Researcher: The target is a DUF6916 domain-containing protein from Sphingomonadales.

Target sequence: MTNQPDAAPRPMTLELFQREVGGCFTISFTDARFDLHLREAQALKYHDPQIHARHPFSLLFVCADQRVLNQGTYAIDHERLGRLEIFIVPVGADASGVEYEAVFN

Starting nanobody, numbered sequentially rather than by an antibody scheme: EVKLVESGGGLVQPGGSLRLSCAASGSISSINVMGWYRQTPGKQRDLVADIFGDRFTRYGDSVKGRFTISRDNTKNTVYLQMNSLKPEDTAVYYCYGYARGGEEYWGQGTQVTVSS

In silico complex, binder last:
């Protein structure tokens, strides 16, 4: 499952997120809040313009909360980018917390 | 590039145990999440368990407390210990892998049948 370009109100591009590396993206629930810090925004090598409307890229987020969010699409708030709908997958963990990846095709 | 090969399925009586294994070949360092899904005829595949990082595991609600996932990175292998098996655990069990960049890998499936 990946993030497709037709779902967003404005184009989501690698360059947009690269400026926000180190920034905080928040998922809010009634009784919990998960602060995801954008650690990486990287281009993916494989691009087929017949299939992909934009160059594909990935985002890697880190969240200090030890509770693991299941993979899925979440409403994610960012101070500059506003409310986004992003599909994320828990992919690892390190001393800083749980890592989540979002792939945009 | 990555292949997943399951083993360990079979027929078992209710209350019994099985251990599934899944060996990954190729670049194991590129597989971030490994785990197991299961499928009964006419239904979608459901998460049974997965594992990522040193200590993070997820389990489907119906298997919590009965199944245990573990991983041996030195052998590129994930295991599913299934205890206290019930007839509703009967399904084809698929090994699953996810690698950074959105790459998903599936094994061929192994049948588990829990019957008297």
């Amino acid at each position: 499952m990946t993030n497709q370009p037709d779902a967003a109100p404005r184009p989501m591009t690698l360059e947009l997120f690269q400026r926000e590396v180190g920034g905080c993206f928040t998922i809010s629930f009634t009784d919990a809040r998960f602060d995801l810090h954008l650690r990486e925004a990287q281009a993916l090598k494989y691009h087929d313009p017949q299939i992909h409307a934009r160059h594909p890229f990935s985002l890697l987020f880190v969240c200090a909360d030890q509770r693991v969010l299941n993979q899925g699409t979440y409403a994610i708030d960012h101070e500059r980018l506003g409310r986004l709908e992003i599909f994320i997958v828990p992919v690892g963990a390190d001393a800083s917390g749980v890592e989540y990846e979002a792939v945009f095709n | 590039e990555v292949k997943l090969v399951e083993s360990g399925g079979g027929l078992v009586q209710p209350g019994g145990s099985l251990r599934l294994s899944c060996a990954a070949s190729g670049s194991i360092s590129s597989i971030n999440v490994m785990g197991w899904y299961r499928q009964t005829p006419g239904k979608q595949r459901d998460l049974v368990a997965d594992i990522f990082g040193d200590r993070f595991t997820r389990y489907g609600d119906s298997v919590k407390g009965r199944f245990t996932i573990s991983r041996d990175n030195t052998k590129n292998t994930v295991y599913l210990q299934m205890n206290s098996l019930k007839p509703e655990d009967t399904a084809v069990y698929y090994c699953y892998g996810y690698a950074r960049g959105g790459e998903e890998y599936w094994g061929q499936g192994t049948q588990v049948t829990v019957s008297s």

Modeller: All the structures and outcomes here are computed predictions, with no experimental test behind them.

Researcher: What does Arg58→Gln do in the binder's CDR2?

Modeller: Predicted binding is essentially unchanged. Arg58 only grazes the target around Val68 to Gln71 and Pro90. Glutamine rests against target Val68 and Asn70 and hydrogen-bonds to the Asn70 backbone, but this closer contact brings no clear benefit. The starting design remains the parent, which a variant replaces only by improving on it.

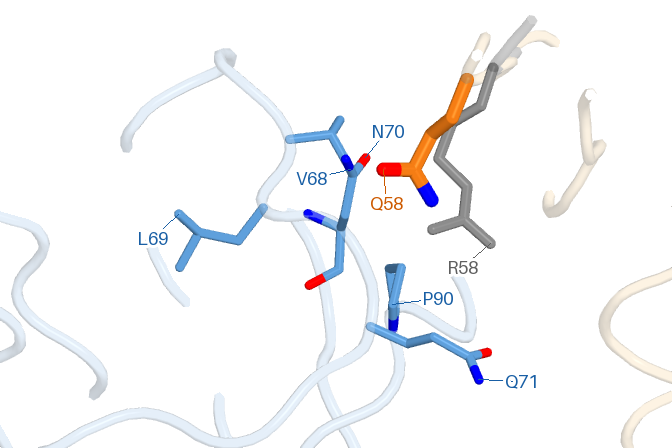
Arg58→Gln, with the old side chain gray, the new one orange, and target residues including Val68 and Asn70 blue. The close-ups each come from a single predicted structure, whose polar contacts are dashed; only those that persist from model to model count as bonds in the text.

Researcher: And Tyr98→Val, in CDR3?

Modeller: Predicted binding is greatly reduced. The binder's tyrosine lies against target strand residues Val89 and Val91 and hydrogen-bonds to target Glu101. With valine, no reliable complex emerges. It is still hydrophobic, but has no hydroxyl and probably too little reach.

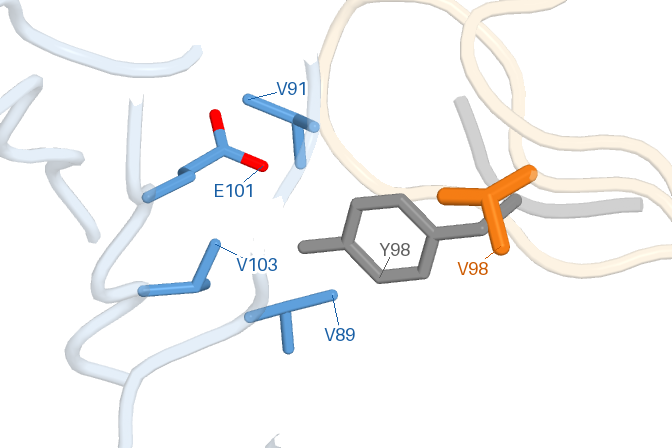
Tyr98→Val overlaid on the parent's pose, near target Val89, Val91 and Glu101.

Researcher: What about Arg100→Tyr in the same loop?

Modeller: It is predicted to impair binding severely. Arg100 forms salt bridges with target Glu40 and Glu101 and leans on target Leu60 and Val91. The variant cannot be placed with confidence, plausibly because a neutral ring cannot complement those acidic side chains.

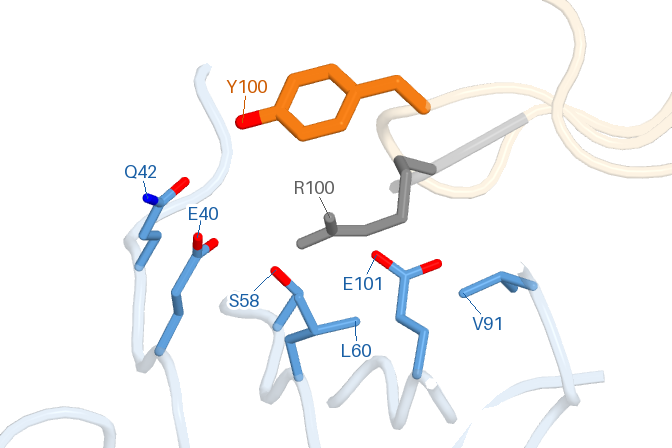
Arg100→Tyr overlaid on the parent's pose, with target Glu40, Leu60, Val91 and Glu101.

Researcher: How does Val33→Leu in CDR1 fare?

Modeller: Predicted binding is improved. Valine scarcely reaches target Pro90 and Val91, whereas the longer leucine settles against Pro90, probably filling spare room. Binder Asn32 also gains a hydrogen bond to the target's Val91 backbone, and binder Phe52 and Arg58 gain contact with target Val98 and Asn70, respectively. This variant becomes the parent.

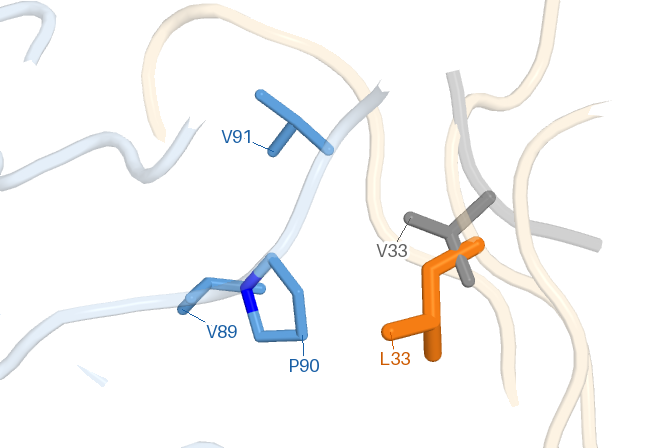
Val33→Leu beside target Val89, Pro90 and Val91.

Researcher: On that parent, what does Arg58→Asn do?

Modeller: It is predicted to improve binding. Asparagine keeps the contact and hydrogen bond with target Asn70, while giving up arginine's bond to the target's Leu69 backbone. Binder Leu33 and Asp50 now engage target Gln71, and binder Phe52 meets target Val91, although some other contacts lapse. The shorter side chain may let the surfaces settle together better. Asn58 is carried forward with Leu33.

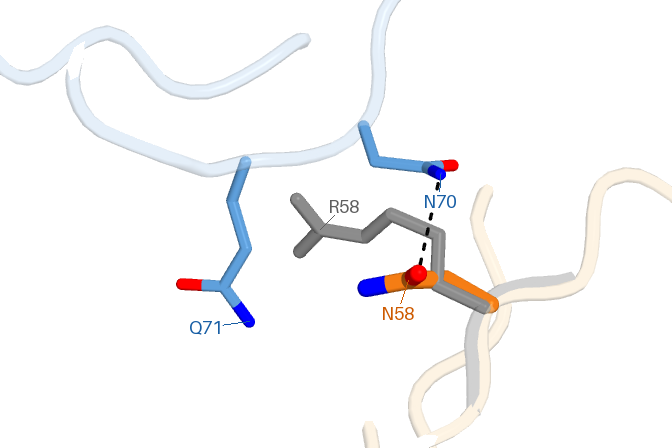
Arg58→Asn near target Asn70 and Gln71, with the old binder overlaid on the new pose.

Researcher: What happens with Met34→Leu in CDR1?

Modeller: Predicted binding stays about the same. Neither side chain makes lasting contact with the target, and the loss of a hydrogen bond from the binder's Gly102 backbone to target Glu101 has no evident cost. Met34 stays.

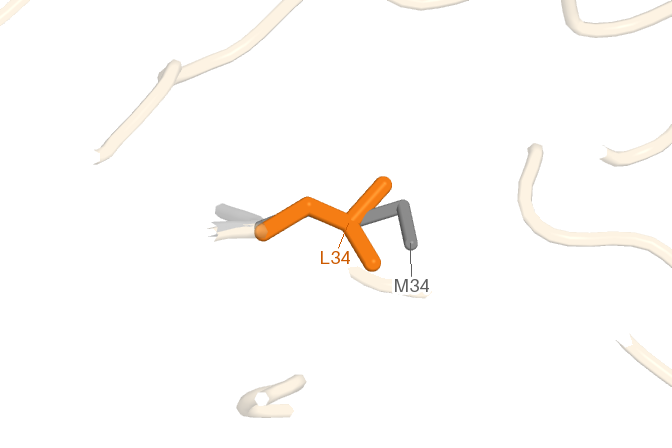
Met34→Leu, with no target residue close enough to draw.

Researcher: And Phe52→Tyr in CDR2?

Modeller: Predicted binding is sharply reduced. Phe52 sits on a nonpolar target patch formed by Val68, Pro90, Val91, Gly92 and Ala93. Tyrosine stays there but trades Val91 and Ala93 for target Val98, and binder Leu33 and Asp50 lose their hold on target Gln71. The likely problem is the added hydroxyl, which needs room and is costly to bury without a partner.

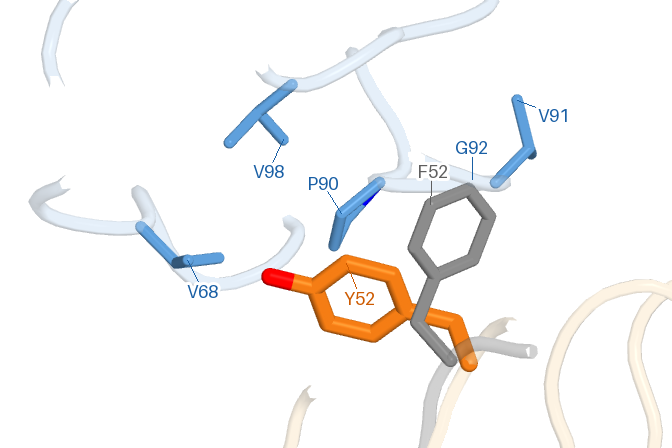
Phe52→Tyr near target Val68, Pro90, Gly92 and Val98, with the old binder overlaid on the new pose.

Researcher: What about Phe52→Tyr + Phe56→Leu + Gly101→Trp?

Modeller: Together they are predicted to impair binding heavily, and no dependable pose is found. In the parent, Phe52 covers the nonpolar patch, Phe56 touches target Val68, and the Gly101 backbone hydrogen-bonds to target Glu101. Tyr52 is damaging alone, so the other substitutions fail to rescue it, but their own effects cannot be separated.

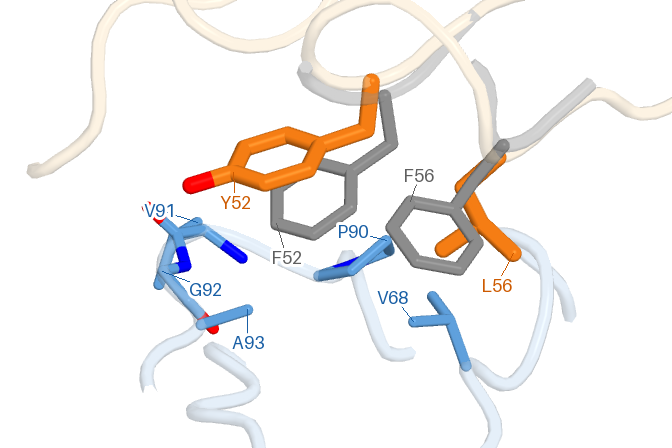
Phe52→Tyr + Phe56→Leu overlaid on the parent's pose, with target Val68 and Pro90 to Ala93.

Researcher: What does Asp54→Asn do in CDR2?

Modeller: It leaves predicted binding effectively unchanged. Neither residue steadily touches the target, so removing this negative charge alone seems to matter little. The parent keeps Asp54.

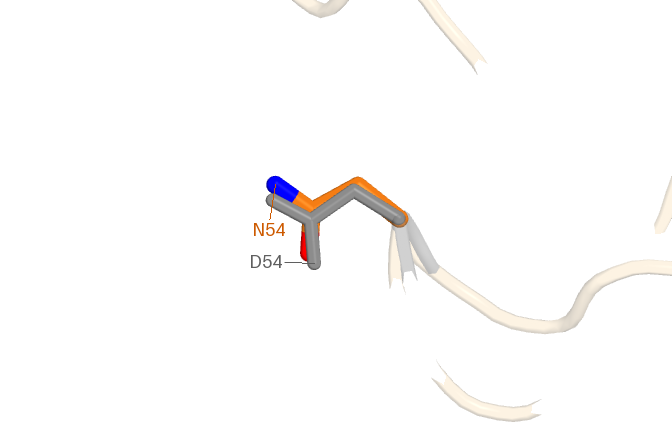
Asp54→Asn, with no target residue near enough to show.

Researcher: How about Ser30→Arg + Asn58→Arg + Glu103→Gly?

Modeller: Predicted binding is reduced. Binder positions 30 and 103 make no stable target contact before or after. Arg58 still hydrogen-bonds to target Asn70, but target Gln71 loses binder Leu33 and Asp50 while gaining a bond to binder Tyr96. Undoing the favorable Arg58→Asn probably contributes, though the other substitutions may also matter.

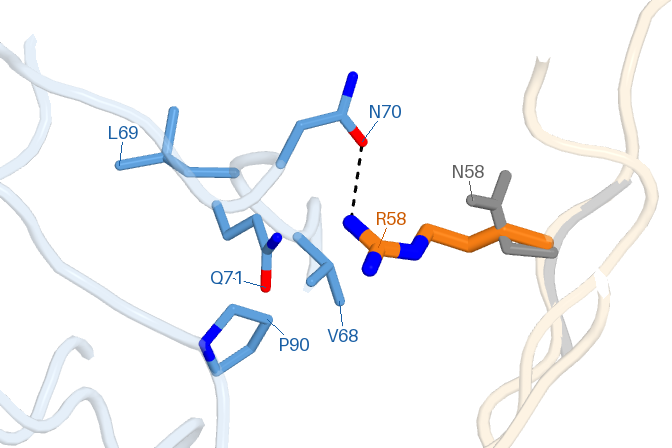
Asn58→Arg near target Val68 to Gln71 and Pro90, with the old binder overlaid on the new pose.

Researcher: What comes of Tyr98→Asn?

Modeller: Predicted binding is far weaker, and the complex has no trustworthy pose. Asparagine can form hydrogen bonds, but is probably too short and polar to cover target Val89 and Val91 and reach target Glu101 as tyrosine does.

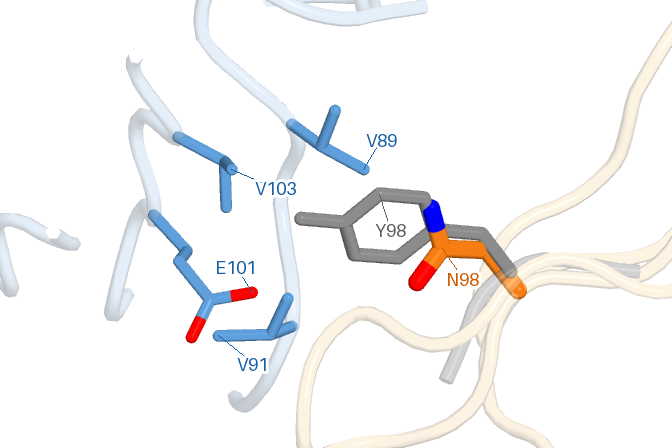
Tyr98→Asn overlaid on the parent's pose, beside target Val89, Val91 and Glu101.

Researcher: And Tyr98→Lys?

Modeller: This too is predicted to impair binding severely, leaving the binder's placement uncertain. Lysine could in principle pair with target Glu101, but a flexible charged chain seems a poor replacement for a flat ring over the target's valines.

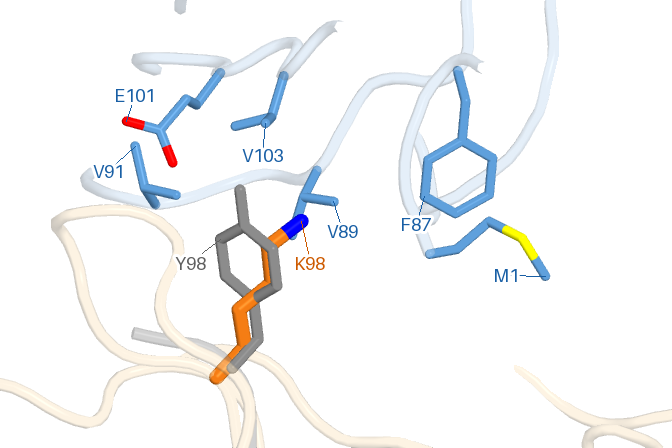
Tyr98→Lys overlaid on the parent's pose, with target Phe87, Val89, Val91 and Glu101.

Researcher: What does Phe52→Gly do?

Modeller: Predicted binding is greatly reduced. Without the ring, position 52 loses its contact with the nonpolar patch and the pose shifts. Binder Phe56 moves onto target Pro90, Gly92 and Ala93, apparently without compensating, and binder Leu33 and Asp50 let go of target Gln71.

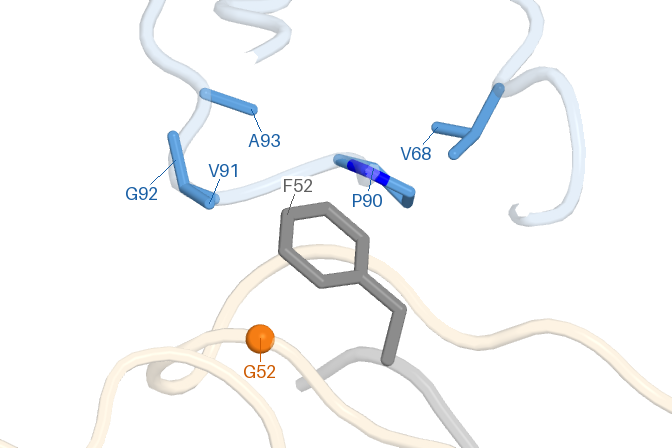
Phe52→Gly beside target Val68 and Pro90 to Ala93.

Researcher: How does Tyr98→Ile fare?

Modeller: There is a large drop in predicted binding, with no convincing pose. Isoleucine is hydrophobic like the target's Val89 and Val91, but cannot hydrogen-bond to its Glu101. Taken with valine, asparagine and lysine, this suggests that the site favors tyrosine's combination of ring, reach and hydroxyl.

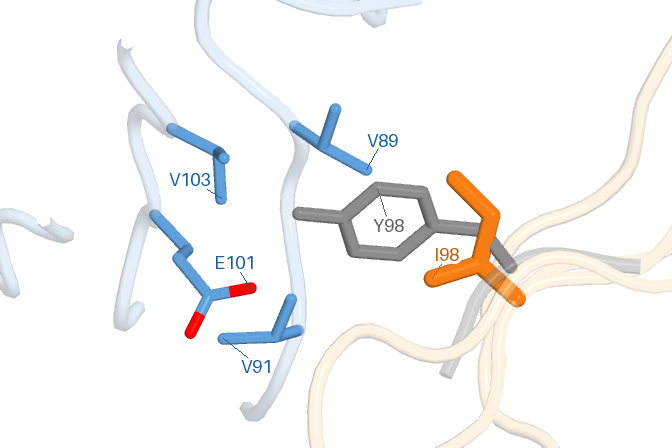
Tyr98→Ile overlaid on the parent's pose, near target Val89, Val91 and Glu101.

Researcher: What about Ala99→Asn in CDR3?

Modeller: It is predicted to impair binding. Both residues only brush target Glu101. Elsewhere, binder Leu33 moves from target Gln71 to Pro90, and binder Asp50 loses its bond to Gln71, but the contacts do not clearly explain the result.

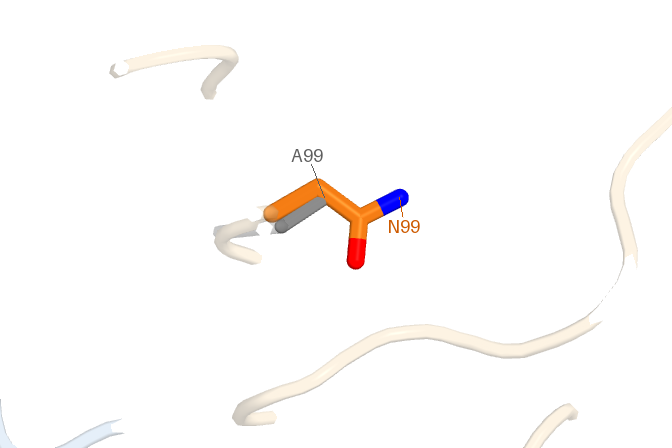
Ala99→Asn, with no target residue close enough to draw.

Researcher: And Arg100→Ile?

Modeller: Predicted binding is strongly reduced. In this parent, Arg100 lies against target Val91, hydrogen-bonds to its backbone and forms a salt bridge with target Glu99. Isoleucine's side chain can offer only nonpolar contact, which may be why no reliable complex emerges.

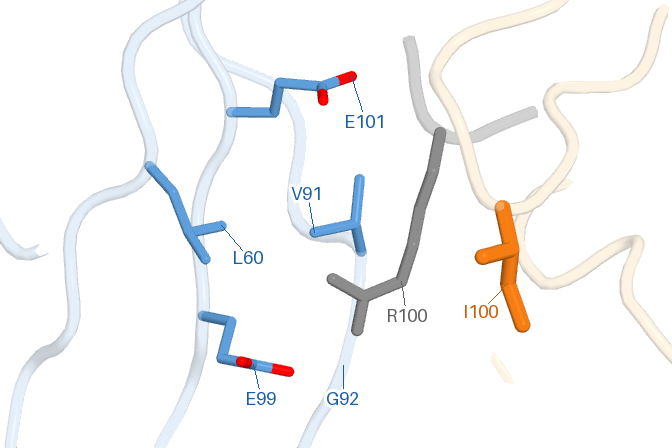
Arg100→Ile overlaid on the parent's pose, with target Val91, Glu99 and Glu101.

Researcher: What happens with Tyr96→Phe in CDR3?

Modeller: Predicted binding is about the same. Tyr96 skims target Met1 and Gln71, and phenylalanine still skims Gln71, so the hydroxyl appears to add little in this parent. Tyr96 is retained.

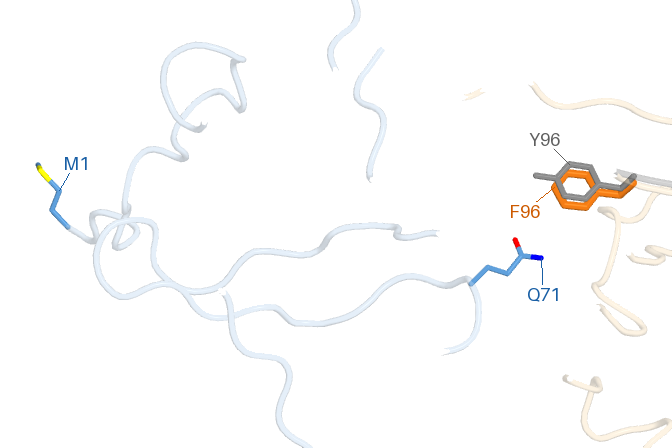
Tyr96→Phe beside target Met1 and Gln71.

Researcher: How about Asn32→Glu + Asn58→Lys + Arg100→Gln?

Modeller: Predicted binding is much reduced, and the binder adopts a different pose. Its residue 32 loses the hydrogen bond to the target's Val91 backbone and merely grazes Val68. Residue 58 leaves target Asn70 for a salt bridge with target Glu99, formerly Arg100's partner, while binder Gln100 bonds backbone to backbone with target Val68. Losing Arg100 is a plausible cause, given the other substitutions there, but this variant does not isolate it.

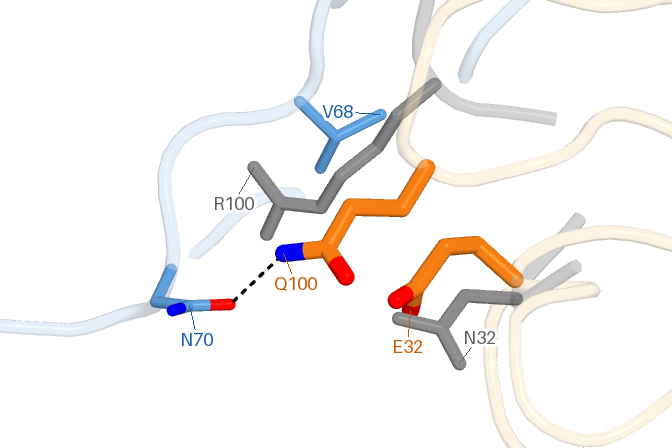
Asn32→Glu + Arg100→Gln near target Val68 and Asn70, with the old binder overlaid on the new pose.

Researcher: And Asp54→Asn + Phe56→Arg + Ala99→Lys?

Modeller: Predicted binding is improved. Where binder Phe56 touched target Val68, Arg56 rests on target Ala93 and hydrogen-bonds to the target's Gln66 side chain and Gln66 and Asp94 backbones. Arginine's long reach and hydrogen-bond donors plausibly suit those backbone carbonyls. Binder Asn54 bonds to the target's Ala93 backbone, while Lys99 has no lasting contact. Target Gln71 exchanges binder Leu33 and Asp50 for a bond to Tyr96. Asp54→Asn was neutral alone and the others are not isolated, so the credit belongs to the combination, which is carried forward.

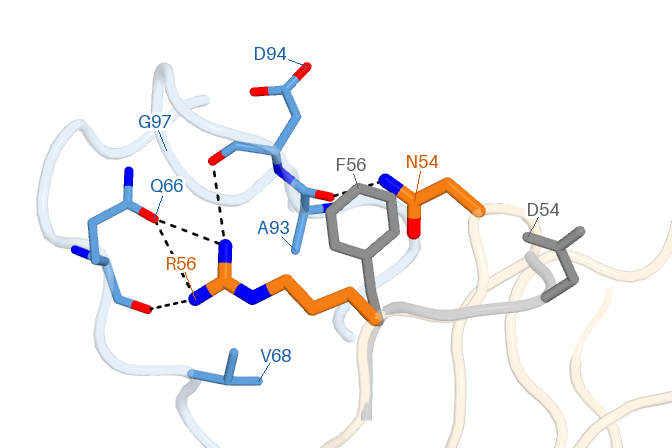
Asp54→Asn + Phe56→Arg near target Gln66, Val68, Ala93 and Asp94, with the old binder overlaid on the new pose.

Researcher: Which design is best overall?

Modeller: The one carrying Val33→Leu + Asp54→Asn + Phe56→Arg + Arg58→Asn + Ala99→Lys. Its predicted binding is greatly improved over the start, and its interface is modelled with confidence.

Final sequence: EVKLVESGGGLVQPGGSLRLSCAASGSISSINLMGWYRQTPGKQRDLVADIFGNRRTNYGDSVKGRFTISRDNTKNTVYLQMNSLKPEDTAVYYCYGYKRGGEEYWGQGTQVTVSS

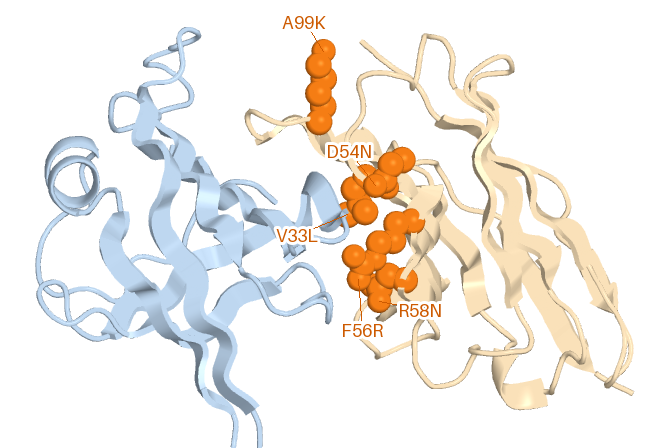
The final complex, with the target pale blue, the binder pale orange, and side chains that differ from the start as orange spheres.

Researcher: So what does this target want from a binder?

Modeller: The predictions favor an interface anchored by binder positions 52, 98 and 100. Phenylalanine at 52 covers the target's nonpolar patch of Val68 and Pro90 to Ala93. Tyrosine at 98 spans target Val89 and Val91 and bonds to Glu101. Arginine at 100 combines contact with target Val91 and a positive charge for the nearby glutamates.

Around those anchors, they favor leucine at 33 by target Pro90, a compact asparagine at 58 for target Asn70, and Asn54, Arg56 and Lys99 as a set, with Asn54 and Arg56 bonding to the target's backbone. Conservative substitutions at binder positions 34 and 96 make little difference. The predictions argue against removing Phe52's ring or adding a hydroxyl to it, giving up the aromatic ring at 98, neutralizing position 100, or placing asparagine at 99.